Interviewer: What is the target?

Designer: A TlpA family protein disulfide reductase from Terrabacteria group bacterium ANGP1, possibly just one domain of it. The binder is a nanobody.

Interviewer: The target sequence is MLPVLVVLALLAVATLRHQQTQAIGAALARGETPPVPDLTLPAFDGPPLSLSGLRGHPVIVNFWASWCIPCRDEAPLLEGIWQEFQSRGLIVLGVGTQDLQAPARAFLGEFRITYPNVRDPDGSVARLFGTTGVPETFFVGKDGRIRGKFPGVEARDDAWRAAGAALLADHAHVP

The starting nanobody is DVQLQASGGGSVQAGGSLRLSCVASQNVSRFYLLGWYRQVPGSQRERVALIISGTINYAGSVEGRFTISRDNAKNSIYLQMNNLKPEDSAVYYCRAVSRPDYWGQGTQVTVSS

Structure prediction before any mutation:
Amino acid sequence: MLPVLVVLALLAVATLRHQQTQAIGAALARGETPPVPDLTLPAFDGPPLSLSGLRGHPVIVNFWASWCIPCRDEAPLLEGIWQEFQSRGLIVLGVGTQDLQAPARAFLGEFRITYPNVRDPDGSVARLFGTTGVPETFFVGKDGRIRGKFPGVEARDDAWRAAGAALLADHAHVP
Amino acid sequence: DVQLQASGGGSVQAGGSLRLSCVASQNVSRFYLLGWYRQVPGSQRERVALIISGTINYAGSVEGRFTISRDNAKNSIYLQMNNLKPEDSAVYYCRAVSRPDYWGQGTQVTVSS
Repeated sequence: MLPVLVVLALLAVATLRHQQTQAIGAALARGETPPVPDLTLPAFDGPPLSLSGLRGHPVIVNFWASWCIPCRDEAPLLEGIWQEFQSRGLIVLGVGTQDLQAPARAFLGEFRITYPNVRDPDGSVARLFGTTGVPETFFVGKDGRIRGKFPGVEARDDAWRAAGAALLADHAHVP
Repeated sequence: DVQLQASGGGSVQAGGSLRLSCVASQNVSRFYLLGWYRQVPGSQRERVALIISGTINYAGSVEGRFTISRDNAKNSIYLQMNNLKPEDSAVYYCRAVSRPDYWGQGTQVTVSS
């Protein structure tokens, strides 16, 4: 009786935690704009970065890893978006998730990435966003609310440009 | 608890230069976002130049004319403003973000034509 109740309680807690980590995806599917998690992430260089500290700026949050083949194909498009839109206030933030520091640094150097990057070595931030893999990209408004996402690789330059423009215009939904 | 002291503002003719300084009471290397913003009365503060985790970012209206820098030994960030235009006239605020967000008191820049 007691061991069964303890197991059931642990399963219930695990189920509730799983539902919480999927809440962003479900909220976006319902047309809502959930808040970005208030998390602090180690940078590759410098002090840890808090996502809430980027409020006031529209942010593209891109989850990637050095071992991720589609991430390599997508990286030049993201650099292009950064170069085009940064002068209008858009920030691109890369999150190197579930990756070793040295190969992640090598990835950034290889693609000459100039936008800021942070680390998520244990994948806990990726899980709180409800990601199912890499790449996955979230569009965060100035108010810190997620306005939409690309759930995988997006290879169309016009789709990226439309999403960036919508985010800069502070649209309630992106794409 | 962090305090930011902004200085270096003043009046200048169009085409002139000014250098703004912001001295922090703590080491500026601890902040992942350092920057300058400006505000014209009746408007929201707008971004001018940022350092985000070592990456430098400029507003399009100032790119090529303004340079942000930091000096960790002096706990300071700077904004070198060249080729100033009347539309650059504003109160300039420095910002440093860790947890929480810190702002300087502002320094007035006035550019006359």

Where is the site?

Designer: It spans the target's loops around T40, P47 to S50, H57 and P116, the strand residue I91, and helical residues including G53, W82, Q86 and S87. Numbering runs sequentially along each chain, without an antibody scheme. All structures and outcomes here are computed, and none is measured.

Interviewer: Each variant changes the template, our best nanobody so far. What does A59N in CDR2 do?

Designer: It is predicted to stabilize the complex and joins the template. Like alanine, asparagine only grazes the target's S87. Elsewhere, the binder's T55 gains contact with the target's W82, while hydrogen bonds to target Q86 and a contact with target G53 are lost. These shifts don't explain the gain.

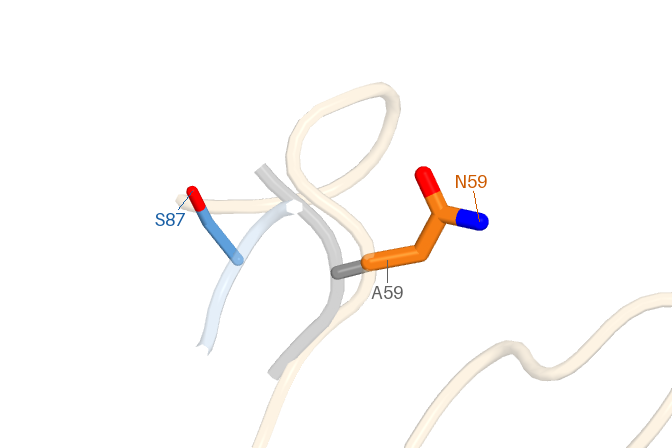
A59N beside the target's S87, with the old side chain gray, the new one orange and target residues blue. Dashes in these pictures mark polar contacts in a single prediction; the discussion ignores those that don't recur across predictions.

Interviewer: And S53D, also in CDR2?

Designer: It is predicted to be damaging. Serine sits lightly against the target's A43, L49 and P116, whereas with aspartate the model finds no reliable placement for the nanobody. A charge may be unwelcome beside these nonpolar residues.

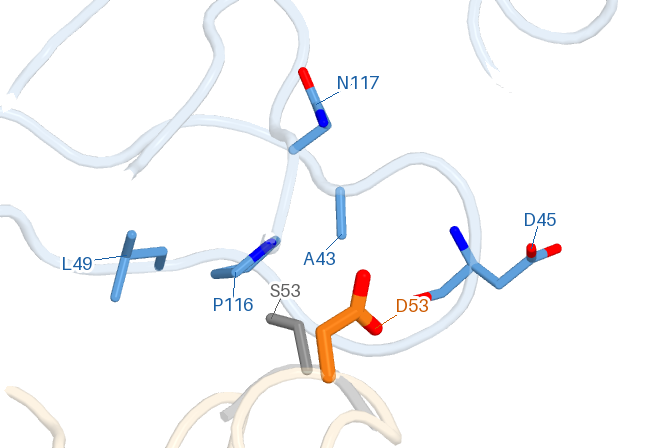
S53D with the target's A43, D45, L49, P116 and N117.

Interviewer: What about its neighbor, with I52L?

Designer: That variant is far less likely to bind, by the model. Isoleucine rests on the target's I91 and P116, and leucine leaves the binding arrangement uncertain. Both are hydrophobic but they branch differently, so shape probably matters.

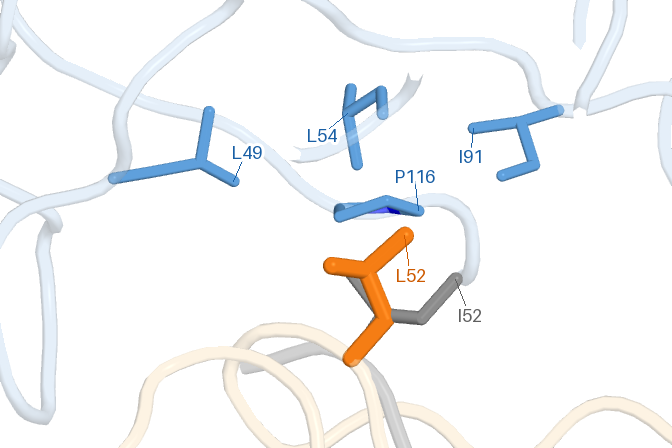
I52L with the target's L49, L54, I91 and P116.

Interviewer: How does T55Q fare, further along CDR2?

Designer: It is predicted to destabilize the complex greatly. Threonine lies against the target's W82 and P116 and hydrogen-bonds to its T114 backbone. Glutamine yields no dependable pose, perhaps because it is too long for that space.

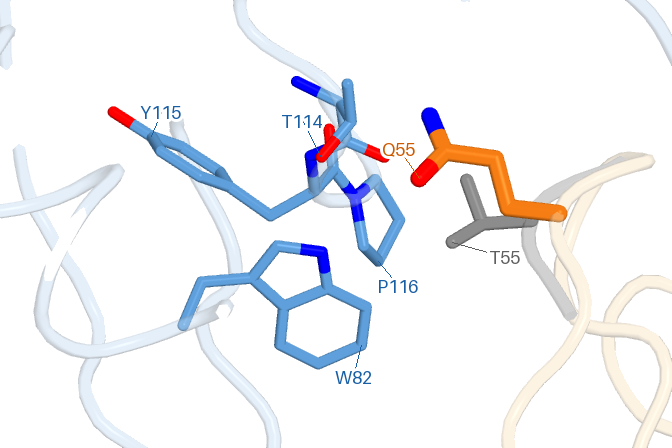
T55Q overlaid on the template's pose, with the target's W82, T114, Y115 and P116.

Interviewer: What happens with I52R?

Designer: It is predicted to be severely damaging, and the model cannot place the nanobody with confidence. Arginine presumably suits the target's I91 and P116 poorly, bringing length and charge where isoleucine offers compact hydrophobic contact.

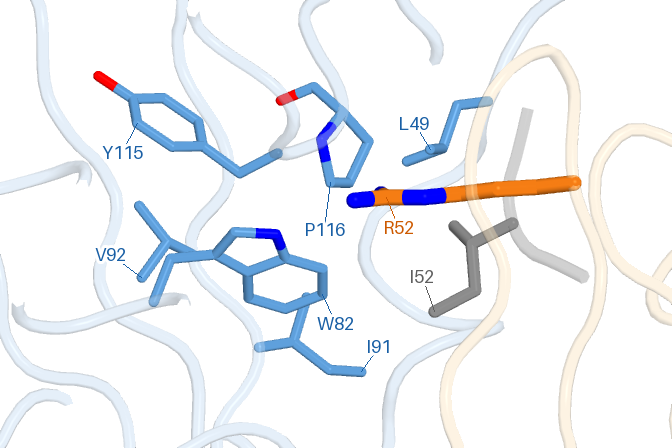
I52R overlaid on the template's pose, with the target's L49, W82, I91, Y115 and P116.

Interviewer: And N57T in CDR2?

Designer: It is predicted to be highly advantageous, and the template now carries A59N+N57T. Threonine keeps asparagine's contact with the target's W82 but hydrogen-bonds to the side chain of target Q86 instead of its backbone. The binder's R47 regains its bond to that backbone, and its V97 meets target G53. A compact residue with both methyl and hydroxyl groups plausibly suits a spot between an aromatic ring and an amide.

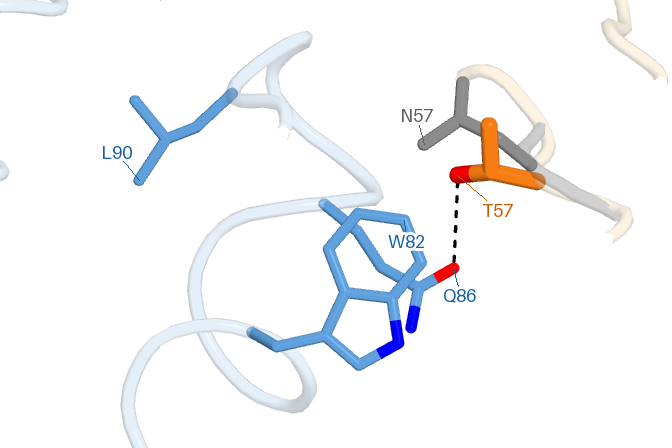
N57T with the target's W82, Q86 and L90.

Interviewer: In CDR1, what does Y32L do?

Designer: By the model, it makes binding much less likely. Tyrosine covers the target's P48, L49 and S50 and hydrogen-bonds to the S50 backbone, while leucine gives no trustworthy pose. That loop may need a broad, flat ring against it.

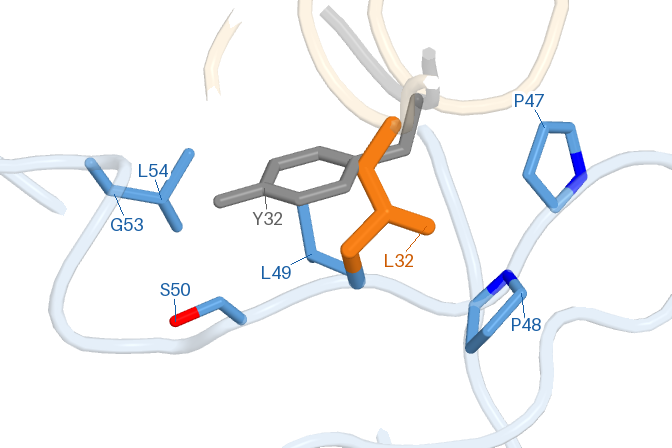
Y32L with the target's P47 to S50, G53 and L54.

Interviewer: How about T55I?

Designer: It is predicted to destabilize the complex strongly. In this template threonine touches the target's W82 and P116, but isoleucine keeps only P116. Since polar glutamine and nonpolar isoleucine are both larger than threonine, limited room is a plausible shared cause.

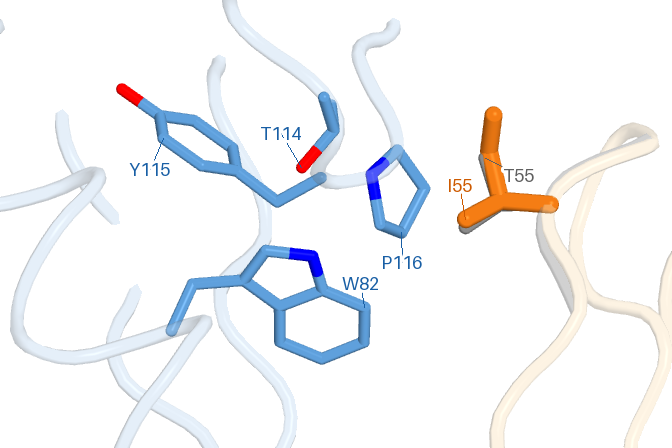
T55I with the target's W82, T114, Y115 and P116.

Interviewer: What does R95L do in CDR3?

Designer: It is predicted to be very damaging. Arginine hydrogen-bonds to the backbone of the target's G53, whereas leucine makes no lasting contact with the target. Arginine's reach and polar tip may both be useful here.

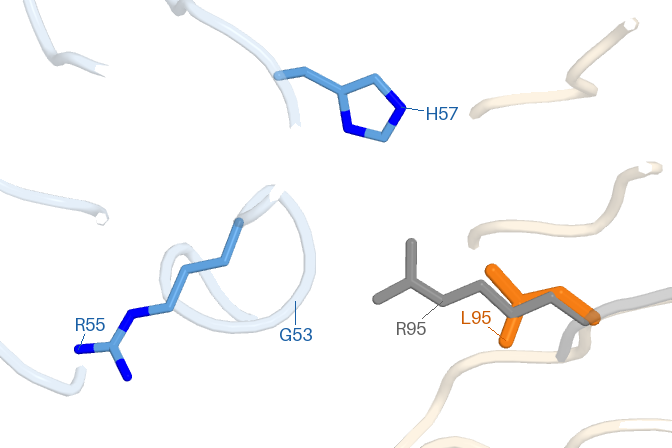
R95L with the target's G53, R55 and H57.

Interviewer: And I52T?

Designer: The variant is far less likely to bind, by the model, and its placement is unresolved. Threonine branches like isoleucine but is smaller and polar, so it probably covers the target's I91 and P116 less well.

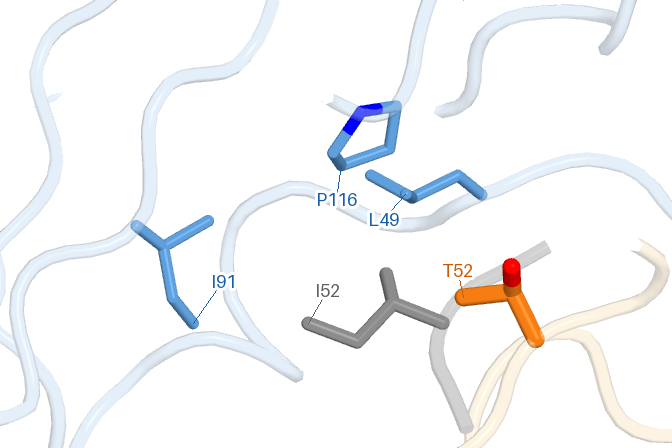
I52T overlaid on the template's pose, with the target's L49, I91 and P116.

Interviewer: What comes of Y58T in CDR2?

Designer: It is predicted to be tolerated, with essentially no change, so the template keeps tyrosine. Either residue only brushes the target's Q86 and S87, suggesting that the ring adds little to the interface.

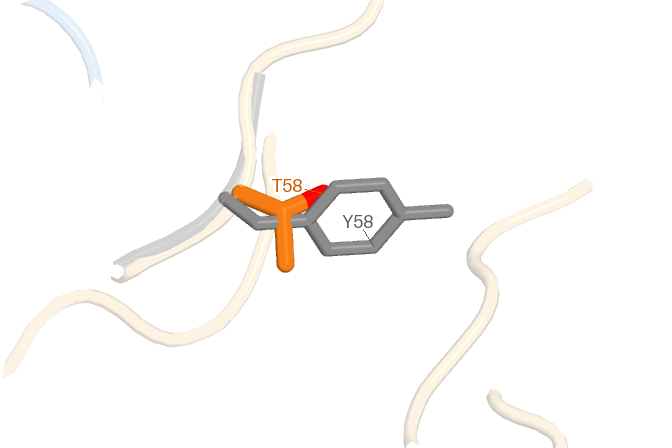
Y58T, with no target residue near enough to be drawn.

Interviewer: And R30V in CDR1?

Designer: It is predicted to destabilize the complex markedly. Arginine just skims the target's P47. With valine the nanobody adopts a different pose, in which this residue meets the target's L28 and A29 and forms a backbone-to-backbone hydrogen bond with its K149. Arginine's faint contact doesn't explain such a shift.

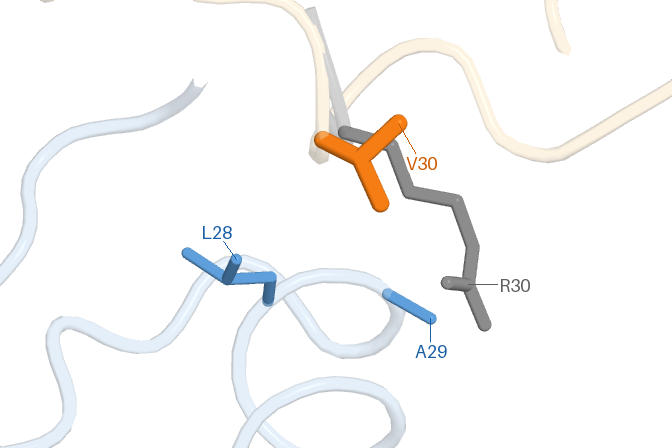
R30V with the target's L28 and A29, the old binder overlaid on the new pose.

Interviewer: What about R30Y?

Designer: It is predicted to be damaging, though less so than valine. Tyrosine skims the target's P47 as arginine does, but the binder's R95 and V97 lose their contacts with target G53. This position may influence how the loops settle.

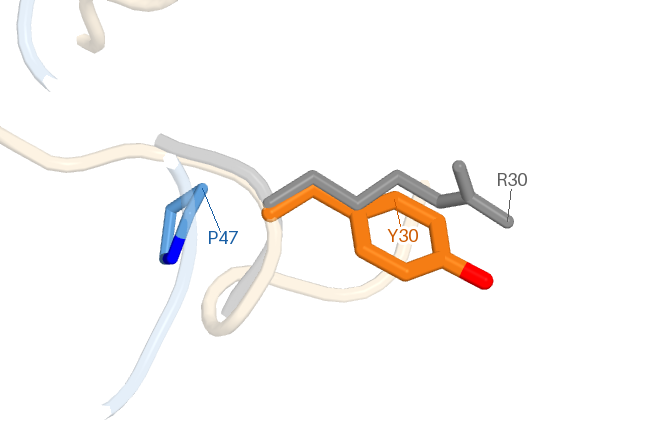
R30Y beside the target's P47.

Interviewer: How does Y32F fare?

Designer: It is predicted to be advantageous and enters the template. Phenylalanine retains the contacts with the target's P48, L49 and S50 and adds G53, although the hydrogen bond to the S50 backbone disappears. Set beside leucine, this suggests that the ring matters and the hydroxyl is dispensable. The binder's R95 also loses its bond to target G53, so that bond alone may not explain arginine's value.

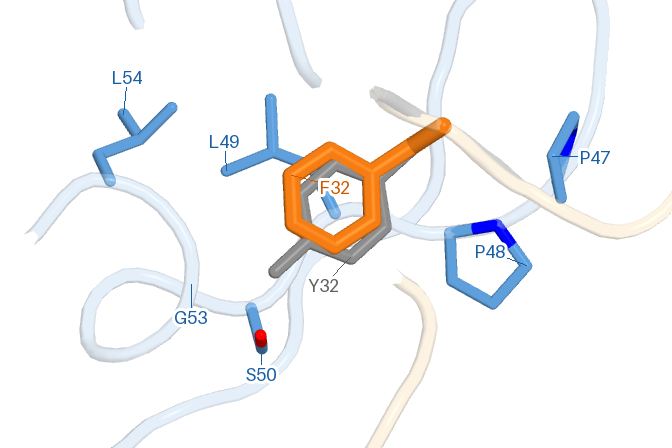
Y32F with the target's P47 to S50, G53 and L54.

Interviewer: What does I52L do in this template?

Designer: It is predicted to destabilize the complex again, though less severely. Leucine now has a defined pose, keeping isoleucine's contacts with the target's I91 and P116 and also reaching its L54. Touching more of the target apparently doesn't make up for the altered shape.

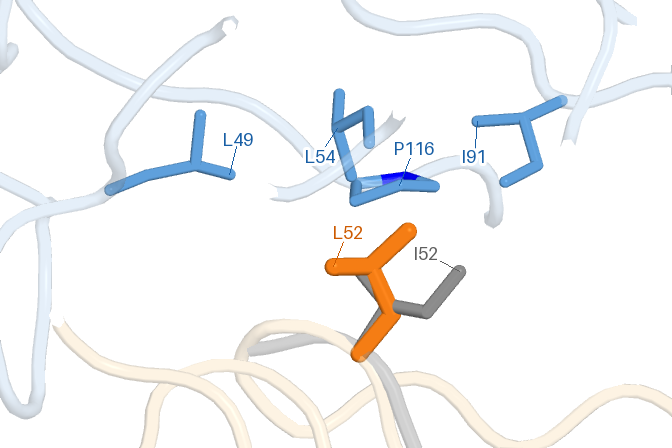
I52L in the F32 template, with the target's L49, L54, I91 and P116.

Interviewer: And S53D in this template?

Designer: It is predicted to be severely damaging. Serine lightly touches the target's L49 and P116, while aspartate instead grazes its A43, G46 and N117. The binder's F32 shifts from the target's S50 and G53 toward A43, P116 and V118, and the binder's T55 loses target P116. The charge may be pushing the interface out of alignment.

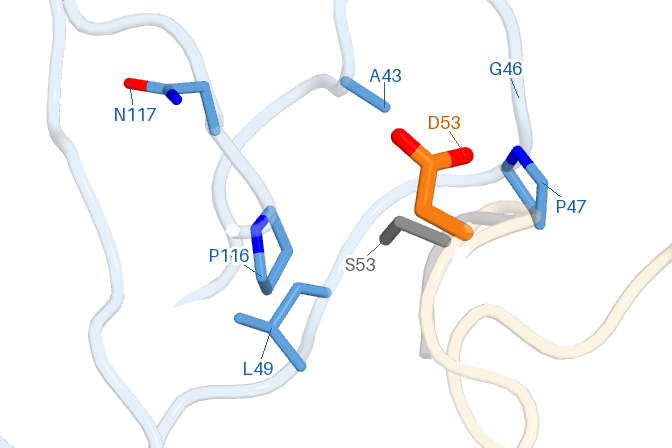
S53D in the F32 template, with the target's A43, G46, P47, L49, P116 and N117.

Interviewer: Which design is best overall?

Designer: The one carrying Y32F+N57T+A59N. By the model, it is far more likely to bind than the starting nanobody, and its interface is predicted with confidence. Its sequence is DVQLQASGGGSVQAGGSLRLSCVASQNVSRFFLLGWYRQVPGSQRERVALIISGTITYNGSVEGRFTISRDNAKNSIYLQMNNLKPEDSAVYYCRAVSRPDYWGQGTQVTVSS

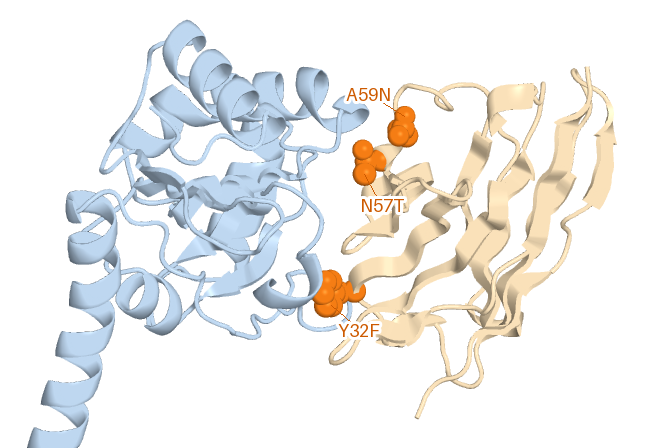
The final complex, with the target pale blue, the binder pale orange and the side chains that differ from the start as orange spheres.

Interviewer: So what does this target want from a binder?

Designer: The predictions favor an aromatic ring at binder position 32, preferably phenylalanine, over the target's P48 to G53. In CDR2 they favor isoleucine at 52 against the target's I91 and P116, threonine at 55 beside its P116, and threonine at 57 between its W82 and Q86. They also prefer serine at 53, asparagine at 59 and arginines at 30 and 95, though these make little direct contact, while 58 accepts tyrosine or threonine.

Other modelled contacts come from positions left unvaried. The binder's Y37, R47 and L50 surround the target's H57, and its R47 and G60 hydrogen-bond to the target's S87 backbone. In CDR3, V97 meets target G53, S98 hydrogen-bonds with target S50, and R99 forms a salt bridge with target D38 and a hydrogen bond with target T40.

On the binder, the predictions argue against losing the ring at 32, changing the shape or polarity at 52, placing aspartate at 53, enlarging 55, or replacing the arginines at 30 and 95 with hydrophobic residues.